# Designing a minibinder for a BON domain-containing protein

The target is a BON domain-containing protein from a Leptospiraceae bacterium.

Target sequence: MRSPADILPIRSKNRIARRYILLPGVLLILFGTLPGCRTNQTLGAQFDDTAISTSIRTKFLQDSNIGTLQVKVATDEGEVYLIGRVETRAASLQAELYARDTEGVWSVINDIDVGAFNGDLSVTDDSIQKALEARILRDPDLPSLNIDVIVHEGKVFLIGRVRSERERSIAETLAGEMEGVRQVTNYLKAGQRLDPDNV

Starting binder: MERELLFVINYDTPDGEPKLDIYDGNDLIAEGSARDQADVERIARELYGDDAEVEEAFDIPKYTIYAVTFEDDQ

Predicted complex (target, then binder):
């Protein structure tokens, strides 16, 4: 039987190290990594990813501590991706909490970097993003309408859905070939999009 | 070496009782109960010593985020 209060154990010399062992399994259950195996419980409703992203961005605008230019938001079927840079870990968590508290959101992937804003302008990122979007649009093997591209500090994030692992790999290869790309993070999902008519 | 943890009070809970979540970076490492900054300060000192410093970082709807810093001997 666990402690009645679930209060943090008093291990003053080794502070919290034991708690890591006890909590990781609970965290996995509580943070809904398991719902990734669930079919959508909203089968009678469509995800409104644009409205979700807009609502999250609006919350960021209403809070002077998070600039919309510094944290980019992408949403794919209610799963939100946060990408950018903030100066503190508290600001990163703040952005994540805003996203989690938005109607329609069932999962948040927080990929915000923490550290001082170094003055490397986003002009190069914007050029990479536009070039990659154009390349994806021209590729007959890729569903360009289903692929969102975010570029941040030379890192490319691919978000959305493709029909197969082959298409997923093609998009990643194209992103890696772009001049100025330092890293590719491929969040593309291979398979059928959630569609109430196609369950 | 100085460490920073984030203590987050969630005021919007099913039973109406504020909950405390403690983060190390993005990892939730502990859960408990706290109602305000005084509770956070007491808990931080119990867990990390009297030199633990608590600063309110953000106060947003449903949550208050505290930065807790202390010297980590391990």
């Amino acid at each position: 039987m666990r402690s009645p209060a679930d209060i943090l154990p008093i291990r003053s010399k080794n502070r919290i190290a034991r708690r890591y062992i006890l909590l990781p399994g609970v965290l996995l259950i509580l943070f809904g990594t398991l719902p990734g195996c669930r079919t959508n419980q909203t089968l009678g409703a469509q995800f409104d990813d644009t409205a979700i992203s807009t609502s999250i961005r609006t919350k960021f605008l209403q809070d002077s501590n998070i600039g919309t230019l510094q944290v980019k938001v992408a949403t794919d079927e209610g799963e939100v991706y946060l990408i950018g840079r903030v100066e503190t870990r508290a600001a990163s968590l703040q952005a994540e909490l805003y996203a989690r508290d938005t109607e329609g959101v069932w999962s948040v992937i927080n990929d915000i970097d923490v550290g001082a804003f170094n003055g490397d302008l986003s002009v190069t990122d914007d050029s990479i993003q536009k070039a990659l979007e154009a390349r994806i649009l021209r590729d007959p093997d890729l569903p360009s309408l289903n692929i969102d591209v975010i570029v941040h500090e030379g890192k490319v994030f691919l978000i959305g859905r493709v029909r197969s692992e082959r298409e997923r790999s093609i998009a990643e290869t194209l992103a890696g070939e772009m001049e100025g790309v330092r890293q590719v993070t491929n969040y593309l999902k291979a398979g059928q999009r959630l569609d109430p008519d196609n369950v | 070496m100085e460490r920073e943890l984030l203590f987050v009070i969630n005021y919007d809970t099913p039973d109406g009782e504020p909950k405390l979540d403690i983060y190390d970076g993005n990892d939730l490492i502990a859960e408990g109960s706290a109602r305000d900054q005084a509770d956070v300060e007491r808990i931080a000192r119990e867990l990390y010593g009297d030199d633990a410093e608590v600063e309110e970082a953000f106060d947003i709807p449903k949550y208050t985020i505290y930065a807790v810093t202390f010297e980590d001997d391990q």

All structures and binding outcomes here are computational estimates, and none has been measured.

## The binder's strands and their margins

Which is predicted to bind more strongly, the starting binder or a variant with A to N at position 30 and G to N at position 49? Neither; they look equivalent, so the start stays. Binder position 30, on the third strand, trades a faint touch with target L8 for one with I10, and loop position 49 makes no lasting contact either way.

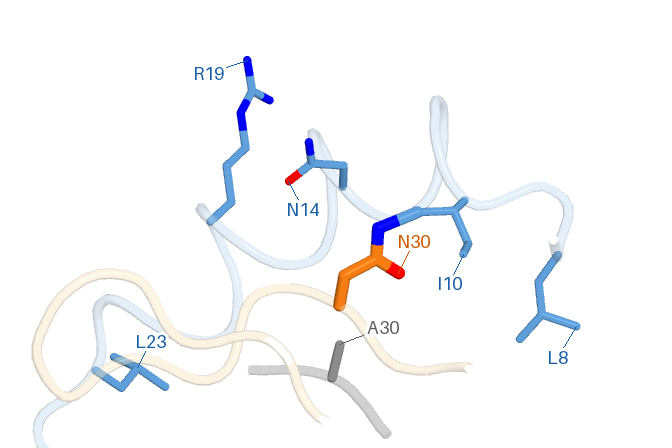
A to N at position 30 near target L8 and I10, with the old side chain gray, the new one orange and target residues blue. Here and below, any dashes link polar atoms that lie close in one sampled model; only those that persist from model to model count as bonds in the text.

What does L to A at position 6 do to predicted binding? It impairs it severely and is dropped. On the binder's first strand, L6 rests against target R89, A90 and L93. With alanine, no reliable binding arrangement emerges, probably because a methyl group cannot cover that largely nonpolar patch.

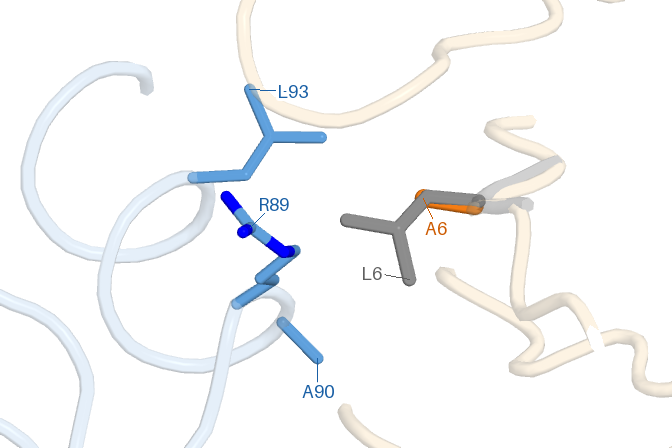
L to A at position 6, overlaid on the earlier pose beside target R89, A90 and L93.

Does A to Y at position 57 make a stronger or weaker predicted binder? A much weaker one, so alanine stays. Binder A57, on the fourth strand, just grazes target A90, and the variant cannot be placed with confidence. There may be too little room for a ring.

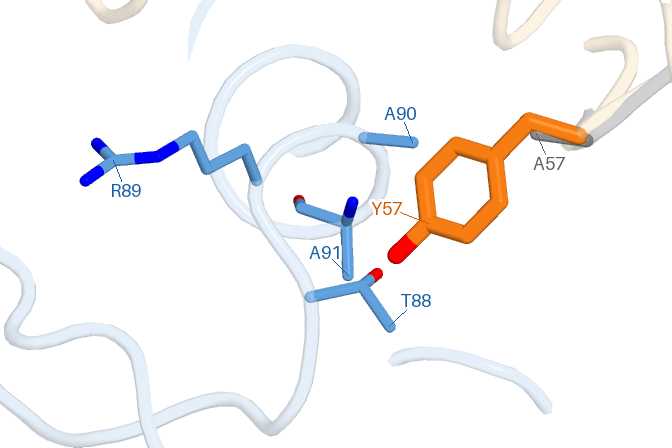
A to Y at position 57, overlaid on the earlier pose near target T88, R89, A90 and A91.

What should we expect from P to Y at position 61? Likely weaker binding, and the swap is discarded. Binder P61 only brushes target Y98, and the variant's placement is uncertain. Proline's rigidity may help shape this loop.

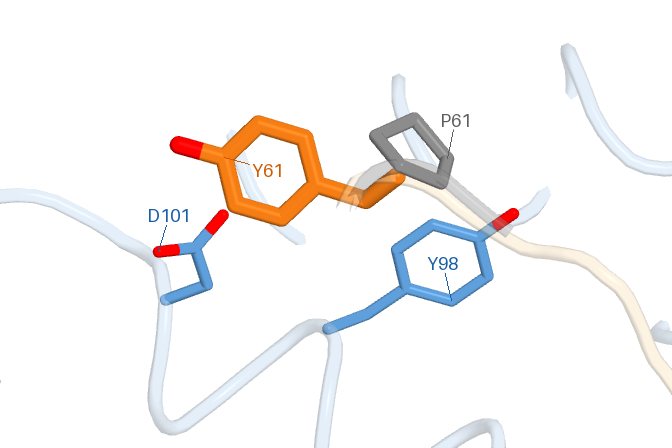
P to Y at position 61, overlaid on the earlier pose near target Y98 and D101.

How does E to F at position 4, with A to E at position 57, rank against the start? The start is predicted to bind far more strongly and remains. Binder E4, on the first strand, lightly touches target R89, as A57 does A90; the variant finds no dependable fit. Losing an acid near arginine could hurt, as could crowding position 57, but this round cannot separate them.

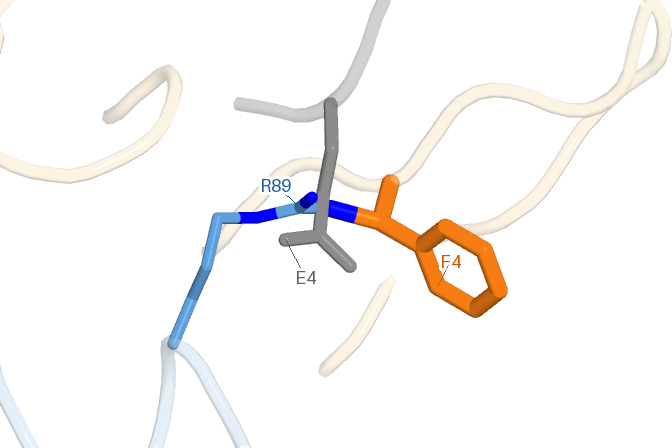
E to F at position 4, with target R89.

## The loops and the aromatic contacts

How do N to H at position 26 and G to D at position 32 affect predicted binding? They improve it, and both are carried forward. In its loop, binder N26 only skimmed target S92 and N110, whereas histidine hydrogen-bonds to S92, E96 and N110. The binder shifts, and its I65 leaves target L93. The new bonds may explain the gain, though position 32, which has no lasting target contact, changed too.

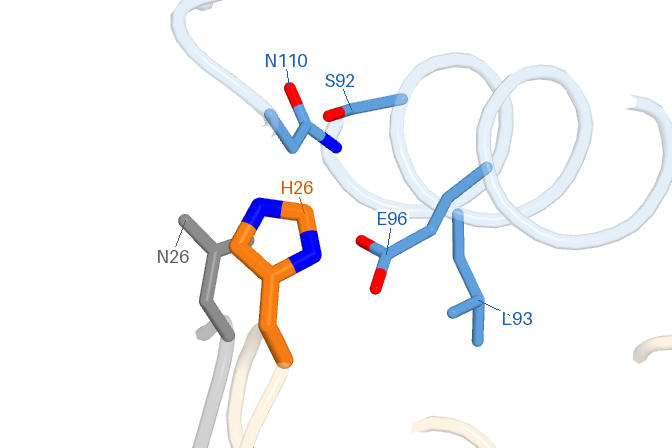
N to H at position 26, with target S92, L93, E96 and N110.

Is a variant with Y to L at position 23 and F to W at position 58 predicted to be stronger or weaker than the best design so far? Far weaker, so it is set aside. Binder Y23, on the second strand, lies against target L93, while F58, on the fourth, nestles among N65, A90, A91 and Q94. The variant has no trustworthy placement. Leucine may cover too little, or tryptophan may overfill its niche.

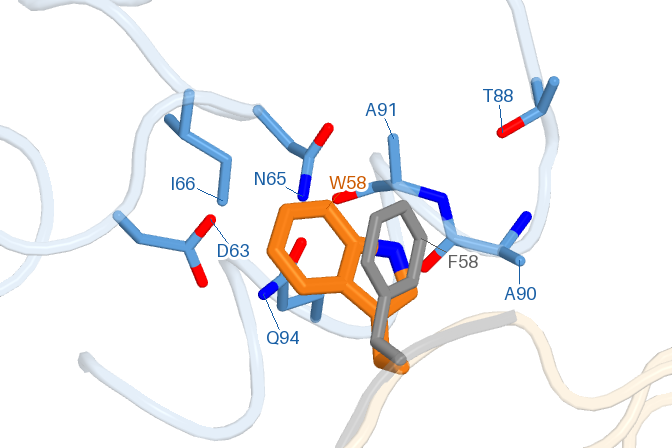
F to W at position 58, overlaid on the earlier pose near target N65, A90, A91 and Q94.

What is the expected result of Y to W at position 63? Likely improved binding, and the swap is kept. On the binder's fifth strand, tyrosine leaned on target L97 alone. Tryptophan spreads across Q94, L97, Y98 and D101 and hydrogen-bonds to Q94, suggesting that its broad ring and NH group suit this partly polar surface. As the binder resettles, its V8 reaches target L97 and its I60 draws away from Q94.

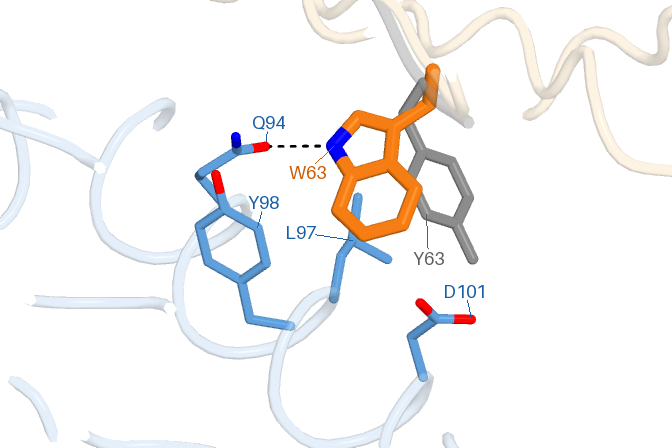
Y to W at position 63, with the old binder overlaid on the new pose beside target Q94, L97, Y98 and D101.

Which is predicted to bind more strongly, the best design so far or a variant with H to N at position 26 and I to V at position 60? The variant, which takes over. Binder H26 by now only rests against target E96, and the restored asparagine hydrogen-bonds to S92. On the fourth strand, I60 pressed against target Y98, whereas valine just brushes D63, Q94 and Y98. Binder F58 also reaches target I66. The smaller valine may allow better seating, but neither swap is tested alone.

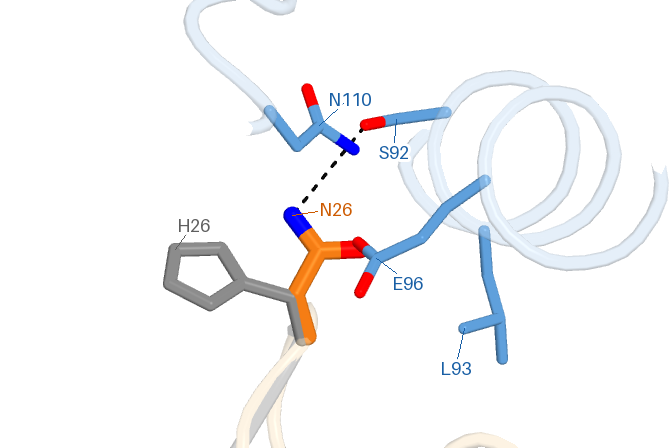
H to N at position 26, with the old binder overlaid on the new pose beside target S92, L93, E96 and N110.

## The hydrophobic face and its surroundings

What do Y to M at position 48 and I to T at position 65 do to predicted binding? They impair it and are dropped. Position 48, in the binder's helix, has no stable target contact here. On the fifth strand, I65 covers target L93, Q94 and L97, while threonine only grazes Q94 and L97. That lost hydrophobic cover is the likelier cause, even though binder N26 gains a hydrogen bond to target E96.

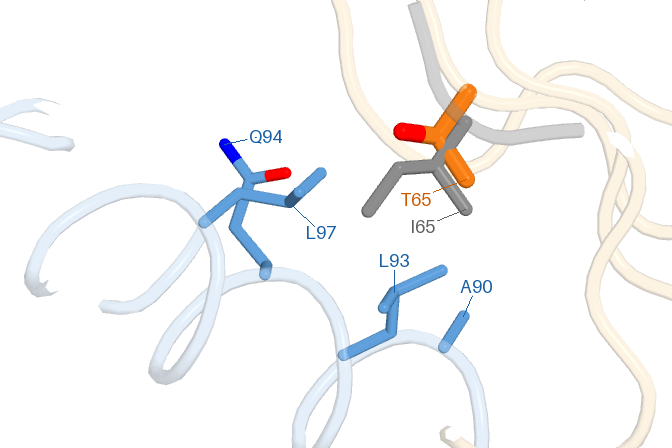
I to T at position 65, with target A90, L93, Q94 and L97.

Do I to Y at position 29 and E to D at position 31 give a stronger or weaker predicted binder? Neither; it looks equivalent and is not adopted. These third-strand positions make no persistent target contact before or after. Binder N26 again bonds to target E96, without evident benefit.

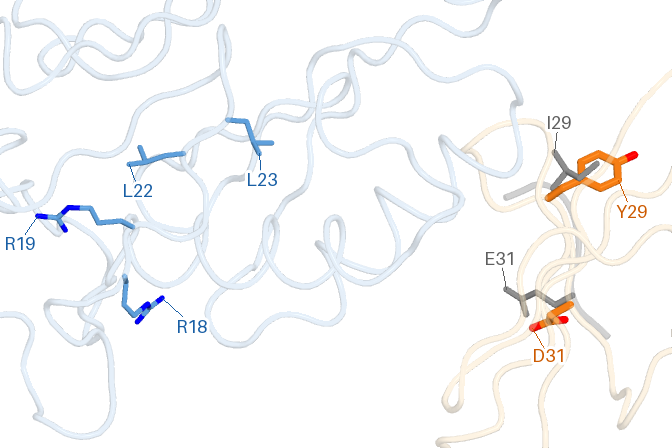
I to Y at position 29 and E to D at position 31, with target R18, R19, L22 and L23.

What should we expect from E to K at position 4 with Y to F at position 23? Likely much weaker binding, so both are discarded. Binder E4 grazed target R89 and Y23 lay against L93; the variant cannot be positioned reliably. Lysine may repel R89. Phenylalanine also lacks the hydroxyl of Y23, which hydrogen-bonded to target R100 in the starting model, though that bond has since gone. Either swap could be responsible.

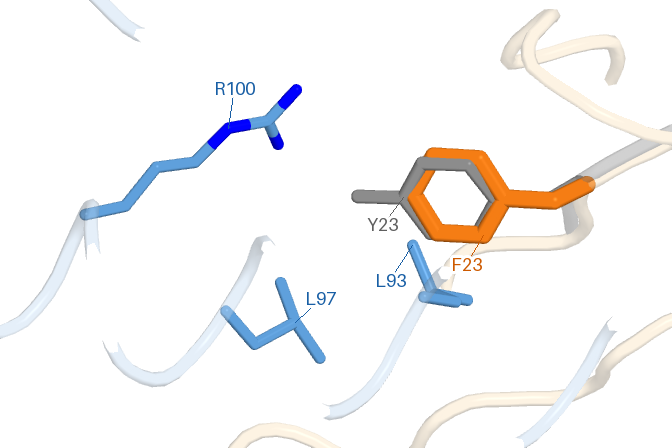
Y to F at position 23, overlaid on the earlier pose near target L93, L97 and R100.

How does D to T at position 21, with F to L at position 58, rank? The best design so far is predicted to bind more strongly and stays. Binder position 21, on the second strand, remains out of steady contact. Leucine at 58 keeps target N65, A90 and Q94 but loses I66 and A91. Binder D24 also loses its salt bridge to target R89, N26 its bond to S92, and I65 its contact with L97. Leucine probably fills the niche less well than phenylalanine.

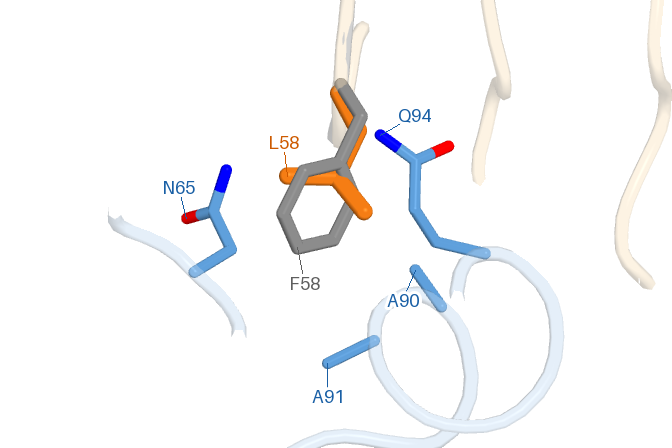
F to L at position 58, with the old binder overlaid on the new pose beside target N65, A90, A91 and Q94.

Does L to Y at position 47 affect predicted binding? Not appreciably, so leucine stays. Neither side chain at this position in the binder's helix engages the target steadily, and a hydrogen bond gained between binder N26 and target E96 brings no clear advantage.

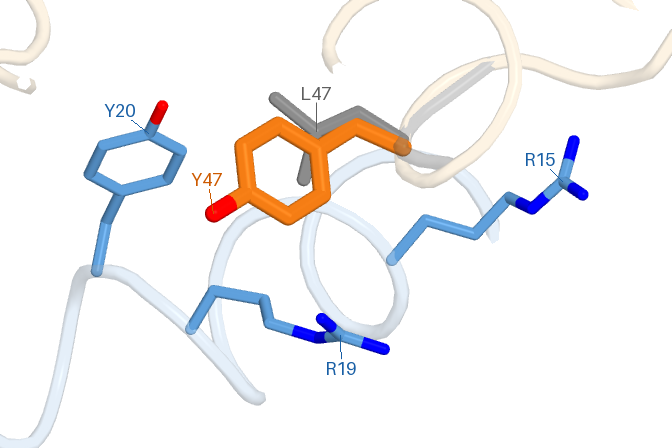
L to Y at position 47, with the old binder overlaid on the new pose near target R15, R19 and Y20.

Do L to Y at position 6 and D to L at position 32 make a stronger or weaker predicted binder? A far weaker one, which is set aside. Like leucine, binder Y6 meets target R89, A90 and L93, and position 32 still makes no lasting contact. But the binder moves, separating its D24 from target R89, N26 from S92 and F58 from I66. The larger ring may pry these apart, although the swap at 32 could contribute.

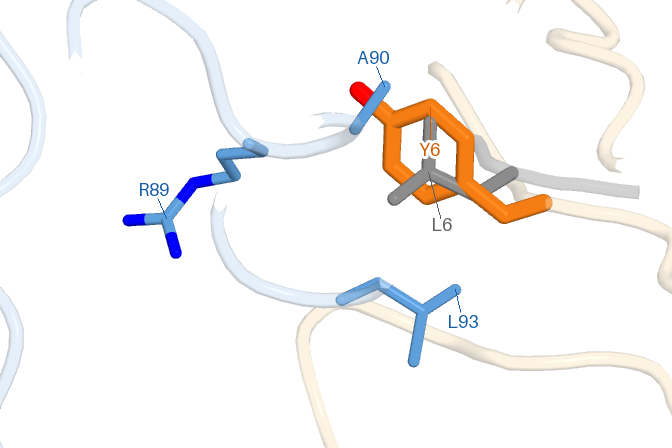
L to Y at position 6, with target R89, A90 and L93.

What is expected of Y to A at position 48 with D to Y at position 73? Likely comparable binding, and neither is kept. The binder shifts, but neither its helix position 48 nor its tail position 73 holds a target contact before or after.

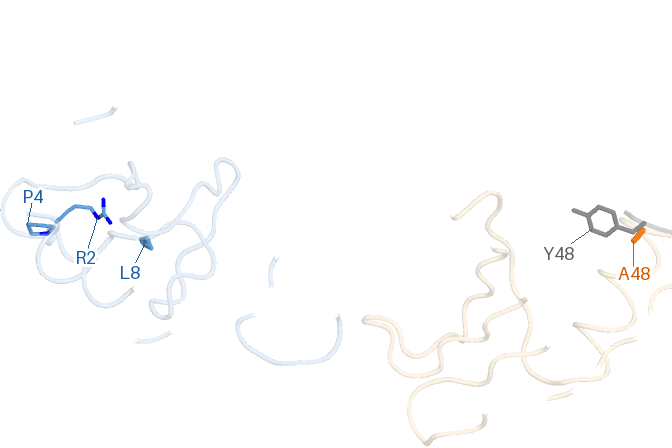
Y to A at position 48, with target R2, P4 and L8.

## The binding site on the target

The best design overall carries G to D at position 32, I to V at position 60 and Y to W at position 63. It is predicted to bind far better than the start, with a confidently modelled interface.

Final binder: MERELLFVINYDTPDGEPKLDIYDGNDLIAEDSARDQADVERIARELYGDDAEVEEAFDVPKWTIYAVTFEDDQ

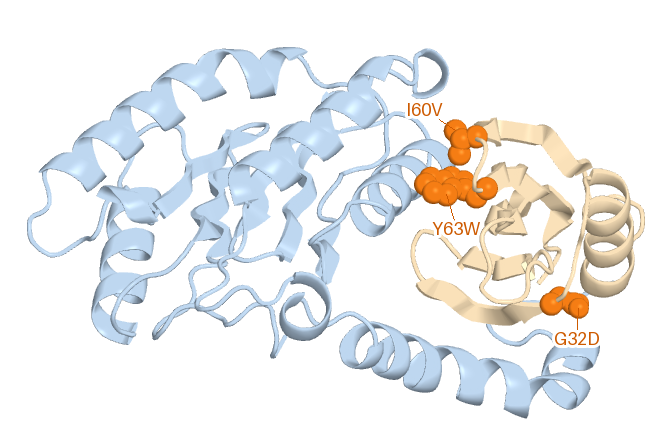
The final complex, with the target pale blue, the binder pale orange and side chains that differ from the start as orange spheres.

The predictions favor a binder whose strands cover the target helix from R89 to D101. Hydrophobic binder residues L6, V8, Y23 and I65 together cover target A90, L93 and L97. Position 58 appears best served by phenylalanine, reaching target N65 and I66, and position 63 by tryptophan, bonding to Q94. Around them, binder D24 and K62 form salt bridges with target R89 and D101, and N26 hydrogen-bonds to S92.

The predictions argue against shrinking L6, enlarging A57 or putting tyrosine in place of P61. Paired swaps also caution against a ring at 6, a polar residue at 65, and replacing E4, Y23 or F58. Swaps confined to the binder's helix, tail or third strand offer little predicted gain.